How can an antibody grip a helical surface where greasy and polar groups sit side by side? That was the problem posed by this site on a CopG family transcriptional regulator from Cyanobacteriota. Its leucines and tyrosines offered surface to bury, but among them lay acids, amides and arginines, which give up their water reluctantly unless a binder supplies other partners.

The target sequence: MNDNQEIKITLSVGEVNQILDALGNLSYRQVYQLIGKIQRQAEDQLQPPANSHSIHPETKTVSE

The starting antibody Fv: VH: QVQLVQSGAEVKKPGASVKVSCKASGYSLTPYIVHWVRQAPGQGLEWMGRIFTTGTFIKYAPRLQDRVTMTRDTSTSTVYMELSSLRSEDTAVYYCARFEYDEVMAYWGQGTTVTVSS VL: DVVMTQSPLSLPVTLGQPASISCKSSQSLVDSDGNNLLHWFQQRPGQSPRRLIYKASNRSSGVPDRFSGSGSGTDFTLKISRVEAEDVGVYYCMQAYESPFTFGQGTRLEIK

Modelled complex:
Amino acid sequence: MNDNQEIKITLSVGEVNQILDALGNLSYRQVYQLIGKIQRQAEDQLQPPANSHSIHPETKTVSE
Amino acid sequence: QVQLVQSGAEVKKPGASVKVSCKASGYSLTPYIVHWVRQAPGQGLEWMGRIFTTGTFIKYAPRLQDRVTMTRDTSTSTVYMELSSLRSEDTAVYYCARFEYDEVMAYWGQGTTVTVSS
Amino acid sequence: DVVMTQSPLSLPVTLGQPASISCKSSQSLVDSDGNNLLHWFQQRPGQSPRRLIYKASNRSSGVPDRFSGSGSGTDFTLKISRVEAEDVGVYYCMQAYESPFTFGQGTRLEIK
């Protein structure tokens, strides 16, 4: 098995946050890249679609 | 765009404590690391510590660890930095920031001026 | 603590000319994956700092391509190919290899 082989795993937001909290027990330089990768992949999946149909969402774009 | 918003300026007497807040404007769906950095008037930058917005992954600069506490509000993504036993040399602008691994723009708060004078 | 030493501390530059800032660390900043955990920040007068360069050579989004970073291990350089008036400010390097994170003393860039 190749350690660089990529896989996809389905997790809830709560499970992702639990993993990120657990990584907080390690040193910054050991985990900073993995934390960033997890956050980016999770955030890319959680952005509302531009034309989503929902009953009354108020979506606020966080700005500079 | 994401922006970090900090609480307003504070004037304190020596020996008091100050608590500065930092919150992302808008909504964040995942936790992120908040760093605290301070800058005395006319001086350079000093890293104070970091915390996840979940309240974990806390690390303090050893020079400050006896006096600094970083916490979060469990109902929001607001984090706090509290510095106790204030001295005149703690007069500074205090920044919260997110700056380590993100290929997108790093974000700094607007700064919170804390003045310690007798 | 890792000591970060910048030079020069004051850098007067003629508009349109190049500028170069050195940052040296008291120990190697290379992690086990070969990344240099060294970042560059700019602080314009009266403003909060902003990140220019991360991991020694990566330009942050929105930073003009006239800024570049290079170096590895203990010796790092920030270059501005053609200084513009908006580049006035103080430039800091910071290591994120070991806690506490530490900054250089800053380099004040001025137009002469």
């Amino acid at each position: 098995m190749n350690d660089n082989q990529e896989i996809k795993i389905t997790l809830s937001v709560g499970e992702v946050n639990q993993i990120l909290d657990a990584l907080g027990n390690l040193s910054y330089r050991q985990v900073y890249q993995l934390i960033g990768k997890i956050q980016r992949q999770a955030e890319d999946q959680l952005q509302p679609p531009a034309n989503s149909h929902s009953i009354h969402p108020e979506t606020k774009t966080v700005s500079e | 765009q994401v922006q970090l918003v900090q609480s307003g300026a504070e004037v304190k007497k020596p020996g008091a404590s100050v608590k500065v807040s930092c919150k992302a404007s808008g909504y964040s769906l995942t936790p992120y690391i908040v760093h605290w950095v301070r800058q005395a008037p006319g001086q350079g930058l000093e890293w104070m510590g970091r915390i996840f917005t979940t309240g974990t992954f806390i690390k303090y600069a050893p020079r400050l660890q006896d006096r600094v506490t970083m916490t979060r509000d469990t109902s929001t993504s607001t984090v706090y930095m509290e510095l106790s036993s204030l001295r005149s040399e703690d007069t500074a602008v205090y920044y919260c920031a997110r700056f380590e691994y993100d290929e997108v723009m790093a974000y700094w708060g607007q700064g919170t001026t804390v003045t310690v004078s007798s | 603590d890792v000591v970060m030493t910048q030079s020069p501390l004051s850098l007067p530059v003629t508009l349109g000319q190049p500028a170069s800032i050195s940052c040296k660390s008291s120990q190697s900043l290379v992690d086990s994956d070969g990344n240099n955990l060294l970042h560059w920040f700019q602080q314009r007068p009266g403003q909060s700092p902003r990140r220019l360069i991360y991991k020694a050579s990566n330009r942050s989004s929105g930073v003009p391509d006239r800024f570049s970073g290079s170096g590895s291990g203990t010796d790092f350089t920030l270059k501005i190919s053609r200084v513009e008036a908006e580049d006035v400010g103080v430039y800091y390097c910071m290591q994120a290899y070991e806690s506490p994170f530490t900054f250089g003393q800053g380099t004040r860039l001025e137009i002469k």

Nothing here was measured in an experiment: the structures and the effects on binding were all computed. H: and L: mark the antibody's heavy and light chains, and residues without a prefix belong to the target. Numbering runs sequentially along each chain and follows no antibody convention.

In the starting model, CDR-H1 reached N17, L20, Q39, E43 and L46, CDR-H2 covered the region around D21 and G24, and CDR-H3 met G36 and R40. The light chain lay against R29 and Y32, and both chains shared Y28. Each mutant was made from, and compared with, the best design so far, called the baseline.

The first swap, L:Y97→W, left predicted affinity about the same. In CDR-L3, the tyrosine rested against R29 and hydrogen-bonded to it through the backbone. Tryptophan did likewise, so its larger ring appeared to add nothing useful. As with any neutral result, the baseline stayed as it was.

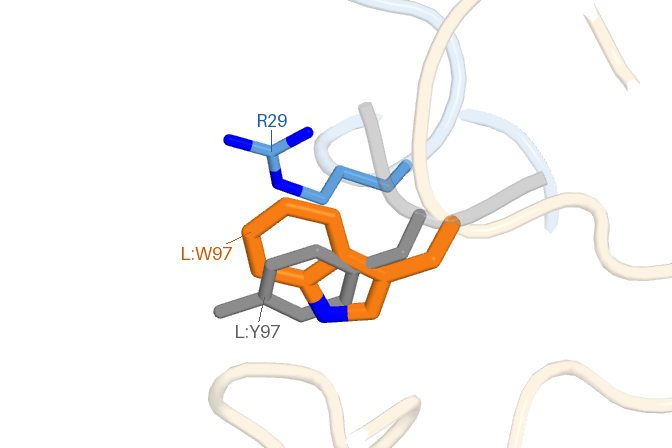
L:Y97→W beside R29, with the old side chain in gray, the new one in orange and the target in blue. Throughout, dashed lines are the polar contacts of just the one model drawn; the text counts only contacts that most of the models share.

With L:F101→Y, predicted affinity fell. This CDR-L3 phenylalanine lay against Y28, whereas the tyrosine could not be placed with confidence. The added hydroxyl may have lacked room or a polar partner, but without a reliable structure that remained a guess.

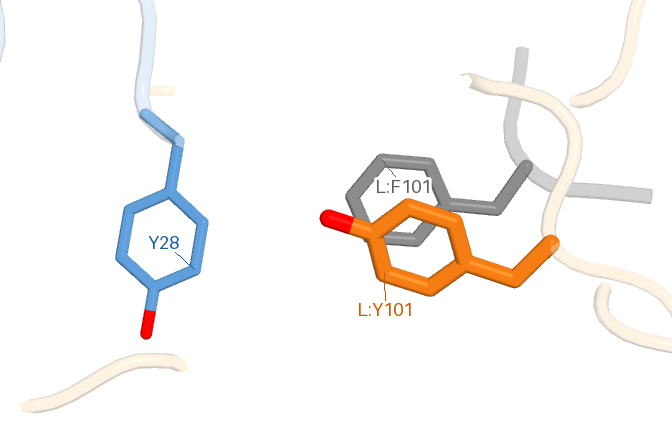
L:F101→Y, shown with Y28 of the target.

H:E100→M had no clear predicted effect. The CDR-H3 glutamate had no consistent contact with the target, and the methionine's position was uncertain. Nothing suggested that trading the charge for a flexible, greasy side chain had won a new partner.

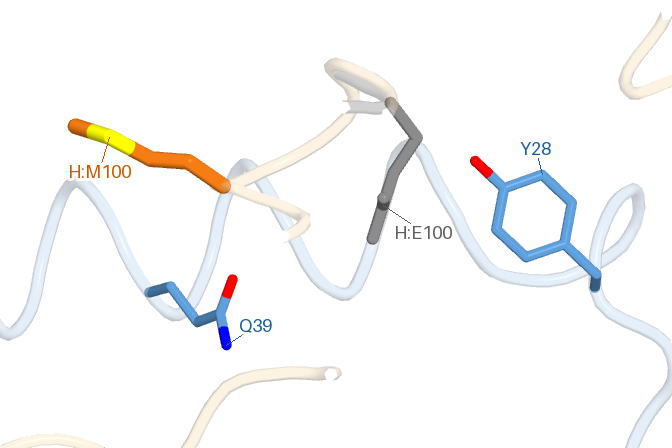
H:E100→M near Y28 and Q39, with the mutant overlaid on the baseline's pose.

Predicted affinity also held steady for H:T54→K. The threonine, in CDR-H2, hydrogen-bonded to D21. A lysine near an aspartate might be expected to form a salt bridge, but the model did not settle on a placement for it, so no such pairing could be claimed.

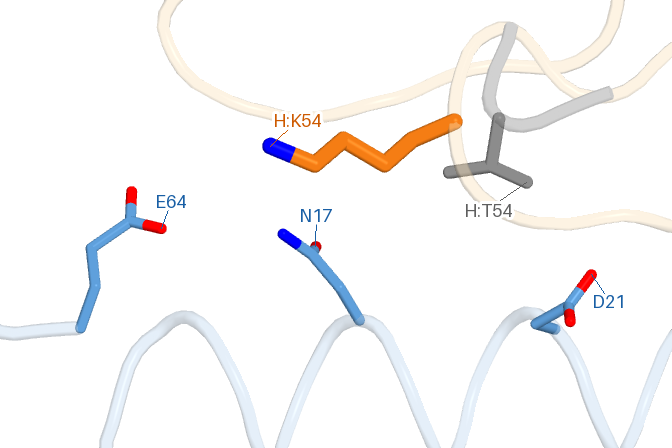
H:T54→K with N17, D21 and E64.

Nearby, H:T56→S made little difference to predicted affinity. Threonine both hydrogen-bonded to D21 and pressed against it, while serine kept only the hydrogen bond. These side chains differ by a methyl group, and that methyl seemed dispensable here.

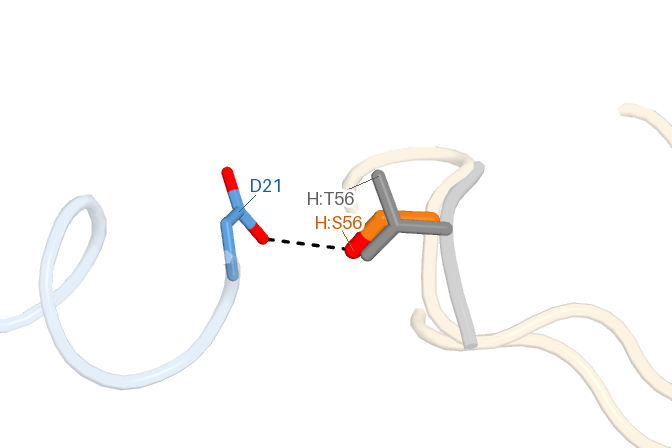
H:T56→S next to D21.

For H:T30→I, the predicted effect was positive. The CDR-H1 threonine had touched and hydrogen-bonded to E43. Isoleucine gave up the bond and settled along Q39, A42, E43 and L46, which lined one face of a helix. Even glutamine and glutamate have nonpolar stems, and covering these along with the alanine and leucine probably outweighed the lost polar contact. This mutant became the baseline.

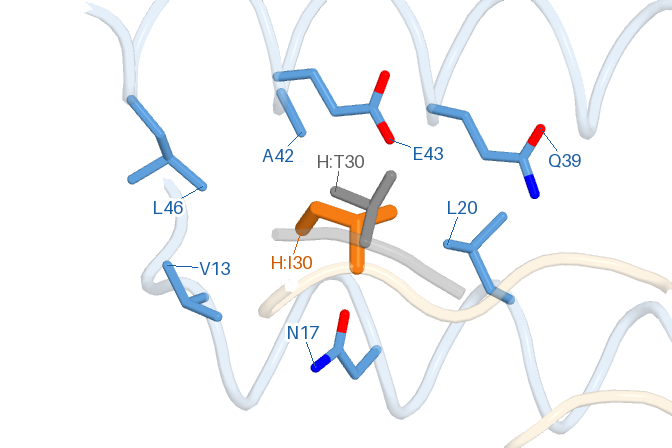
H:T30→I among V13, N17, L20, Q39, A42, E43 and L46.

L:D33→N left predicted affinity essentially unchanged. The aspartate in CDR-L1 only grazed Q33, and asparagine turned that contact into a hydrogen bond. Such a bond often just replaces one to water, which may be why it brought no clear gain.

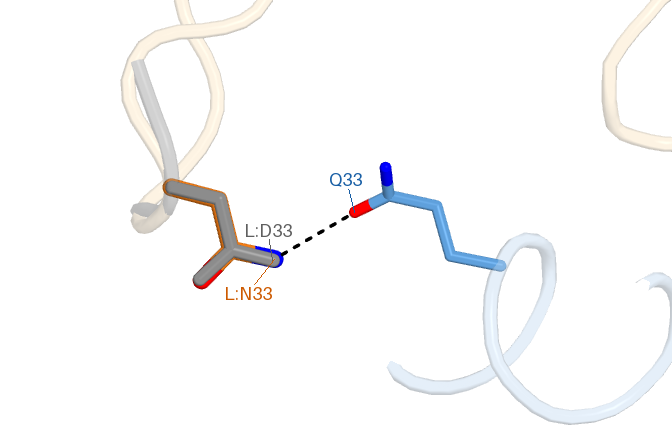
L:D33→N beside Q33, with the baseline antibody overlaid on the mutant's pose.

Predicted affinity decreased with L:F101→V. Where phenylalanine had met Y28, the shorter valine found no lasting contact, and a new salt bridge between L:E98 and R29 did not make up the difference. Taken with the tyrosine mutant, this suggested that the position needed the reach of a ring without a polar tip.

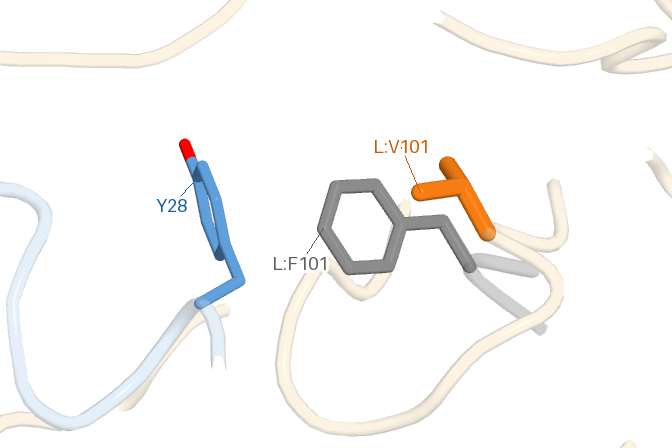
L:F101→V and the target's Y28.

Back in CDR-H1, H:P31→A raised predicted affinity. Proline had leaned on N17 and L20 and made a backbone hydrogen bond to Q39. Alanine lost the packing but made backbone hydrogen bonds to N17 as well as Q39. Removing a proline frees an amide NH and loosens the main chain, either of which could have helped the loop meet N17. The swap was carried forward alongside H:I30.

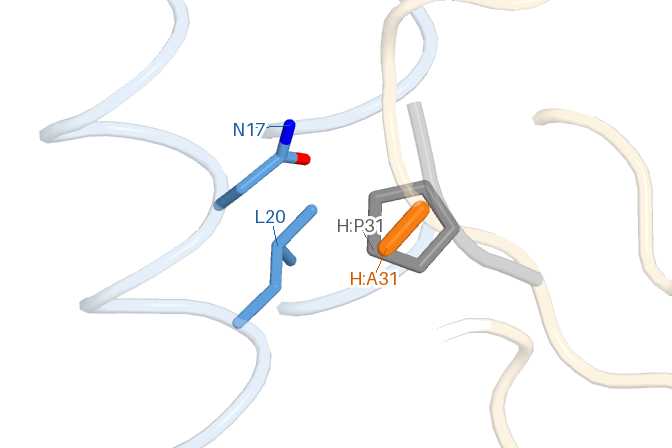
H:P31→A with N17 and L20.

At the same position, H:A31→S increased predicted affinity again. Serine preserved the backbone bonds to N17 and Q39 and fitted against N17. The antibody also shifted: H:S28 gained a hydrogen bond to E43, H:F52 met D21, and H:T56 gained a backbone bond to D21. In exchange, H:T54 lost its bond to D21, H:T56 its packing there, and H:F57 its contact with Y28. The benefit may have come from this wider resettling as much as from the serine's own contact. Serine replaced alanine in the baseline.

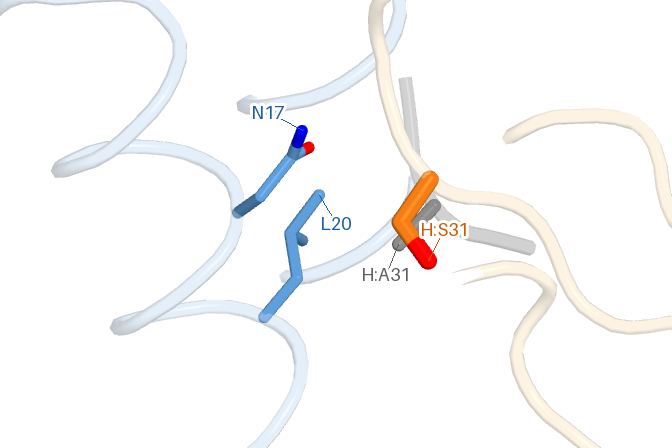
H:A31→S, also shown with N17 and L20.

The predicted effect of L:A96→S was negative. Alanine and serine alike only brushed Y28 from CDR-L3, so the local contacts did not explain it. The pose moved, however, separating H:I30 from V13 and H:Y101 from G36, and the cost may have arisen at those heavy-chain contacts.

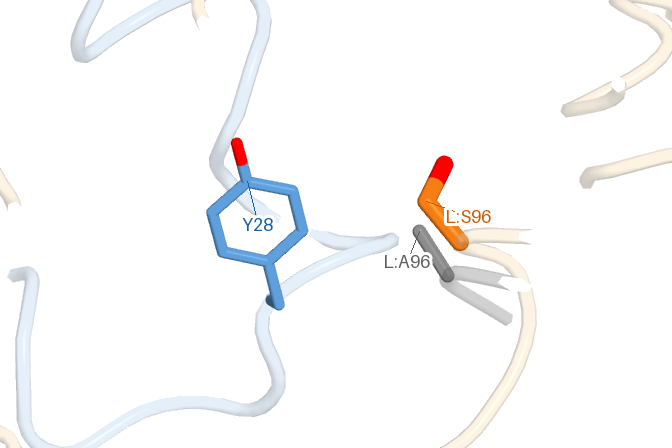
L:A96→S near Y28.

With H:S31→Y, predicted affinity fell sharply. Tyrosine retained the backbone bonds to N17 and Q39 and still lay against N17, but the antibody sat differently. H:I30 left V13, H:F52 left D21, and H:T56 lost its backbone bond to D21. Contacts from H:F52 to G24 and H:F57 to Y28 appeared, as did a hydrogen bond from L:K55 to Q33, without offsetting the decline. A plausible reading was that the bulky ring forced a poorer overall fit where alanine and serine had tucked in easily.

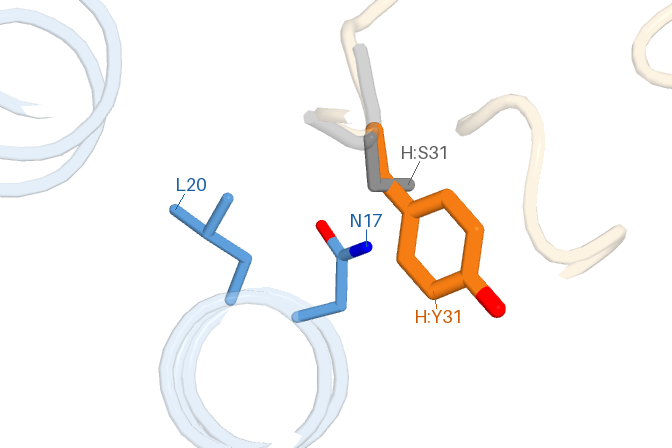
H:S31→Y alongside N17 and L20.

Predicted affinity rose with H:F57→S. This CDR-H2 phenylalanine had covered G24 and N25 while making a backbone hydrogen bond to D21. Serine kept that bond, nestled against D21 and G24, and hydrogen-bonded to the G24 backbone. As the pose adjusted, H:R50 and H:K59 bonded to the backbones of G24 and L26, respectively, and H:F52 moved from D21 to G24. H:I30 lost its packing with V13, as did H:S31 with N17. Glycine leaves its main chain unusually accessible, and removing the ring probably let polar groups reach it. H:S57 joined the baseline.

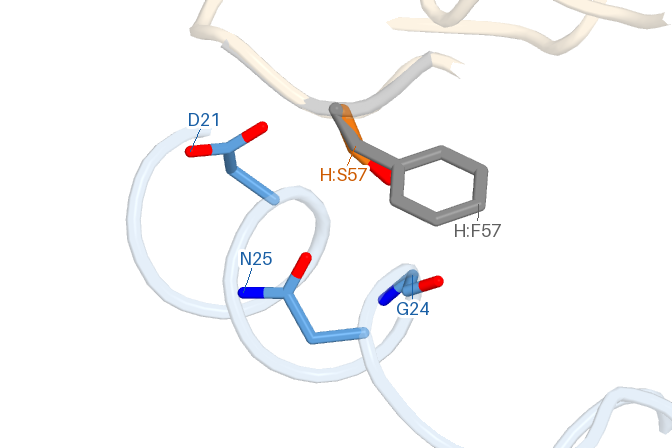
H:F57→S with D21, G24 and N25.

H:Y101→G was roughly neutral for predicted affinity. The CDR-H3 tyrosine had stretched across Q39 and R40 and hydrogen-bonded to E43, whereas glycine made only a glancing contact with Y28. The accompanying shift also took H:F99 off Y28. The contacts did not explain why so much could be removed at so little cost, and the tyrosine stayed.

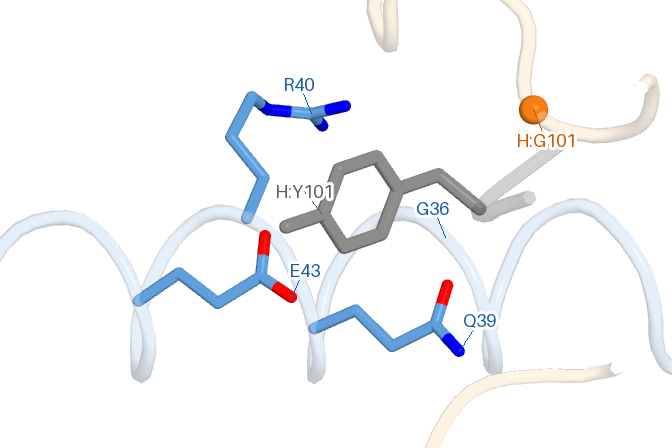
H:Y101→G near G36, Q39, R40 and E43.

Next door, H:D102→N produced no appreciable change in predicted affinity. The aspartate had formed a salt bridge with R40 in the starting design, but in this baseline it rested on Y32. Asparagine merely skimmed Y32, Q33 and G36, suggesting that the negative charge was contributing little at this stage.

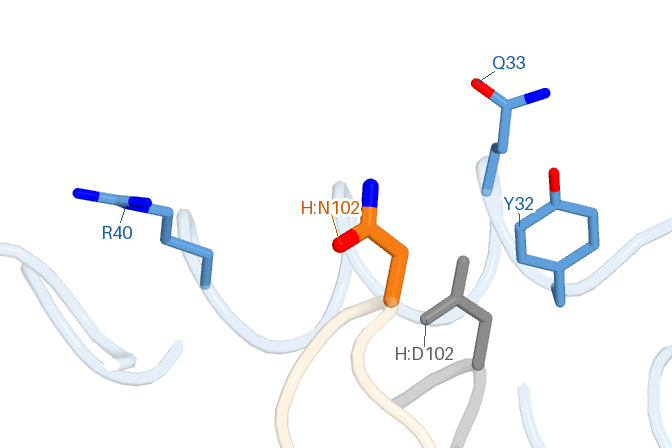
H:D102→N with Y32, Q33 and R40.

Nor did H:D102→M move predicted affinity. In a shifted pose, methionine exchanged the Y32 contact for packing against G36 and a backbone hydrogen bond to R40. With an acid, an amide and a hydrophobic chain all faring alike, this position looked permissive.

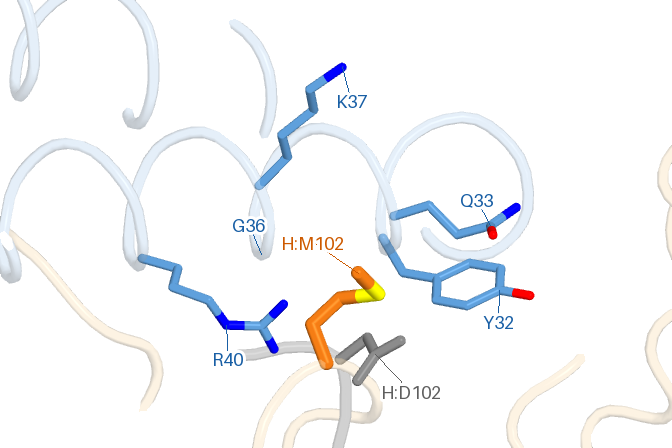
H:D102→M among Y32, Q33, G36, K37 and R40, with the baseline antibody overlaid on the mutant's pose.

H:F99→N had a positive predicted effect. The CDR-H3 phenylalanine had pressed against Y28, and asparagine hydrogen-bonded to it instead. The pose changed too, bringing H:L29 onto V13 and letting H:Y32 lie against Q39 and hydrogen-bond to E43. Tyrosine has a polar group as well as a ring, so a compact amide may have suited Y28 while allowing CDR-H1 to seat more fully. This mutant became the new baseline.

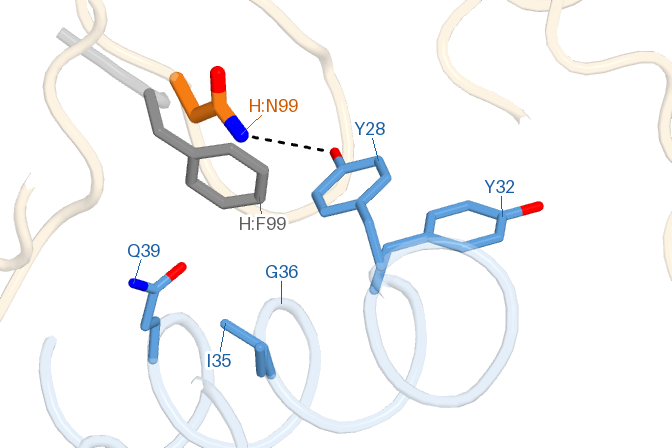
H:F99→N with Y28, Y32, I35, G36 and Q39.

Predicted affinity stayed level with L:D31→I. The CDR-L1 aspartate had hydrogen-bonded to Y32. Isoleucine lay against R29 and Y32, while L:D33 took over the hydrogen bond to Y32. The loop appeared to have traded one arrangement for a comparable one, and the swap was not kept.

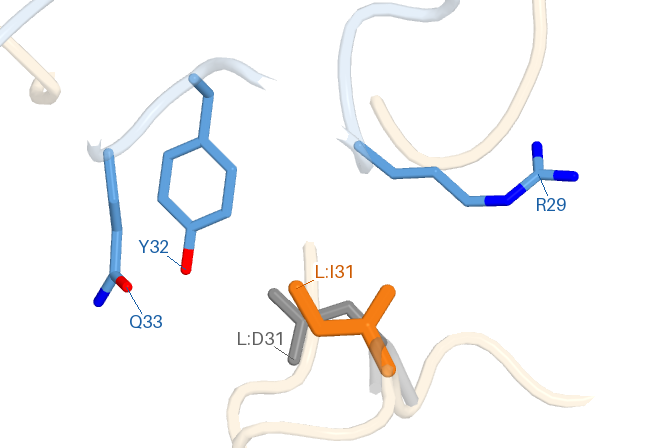
L:D31→I beside R29, Y32 and Q33.

The best design overall was H:T30→I + H:P31→S + H:F57→S + H:F99→N, with the light chain unchanged. Its predicted affinity was far higher than that of the starting design, and its interface was modelled with confidence.

Its sequence: VH: QVQLVQSGAEVKKPGASVKVSCKASGYSLISYIVHWVRQAPGQGLEWMGRIFTTGTSIKYAPRLQDRVTMTRDTSTSTVYMELSSLRSEDTAVYYCARNEYDEVMAYWGQGTTVTVSS VL: DVVMTQSPLSLPVTLGQPASISCKSSQSLVDSDGNNLLHWFQQRPGQSPRRLIYKASNRSSGVPDRFSGSGSGTDFTLKISRVEAEDVGVYYCMQAYESPFTFGQGTRLEIK

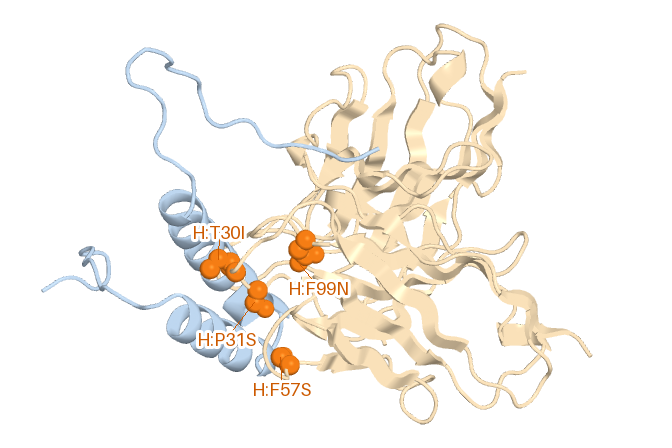
The whole final complex, with the target in pale blue, the antibody in pale orange and the side chains that differ from the start as orange spheres.

For a binder to this target, the predictions favored a hydrophobic side chain at H:30, where isoleucine followed the helical strip of Q39, A42, E43 and L46. Beside it, they favored a small residue other than proline at H:31, with serine the best of those tried and the backbone bonding to N17 and Q39. Compact polar residues did better than phenylalanine at H:57 and H:99: serine against the accessible backbone at G24, and asparagine as a hydrogen-bond partner for Y28. That same tyrosine was still best served by a plain aromatic ring at L:101. Around these positions, H:F52 covered L20 and G24, H:T56 bonded to D21, and the light chain held R29 and Y32.

The choices to avoid, according to the predictions, were a bulky ring at H:31, tyrosine or valine at L:101, and serine at L:96. The swaps tried at H:54, H:56, H:100 through H:102, L:31, L:33 and L:97 made little difference, even when they created a contact. What the models favored was a local match of size and polarity, with nonpolar bulk along the helix face and small hydrogen-bonding residues where the loops approached the target's backbone and polar groups.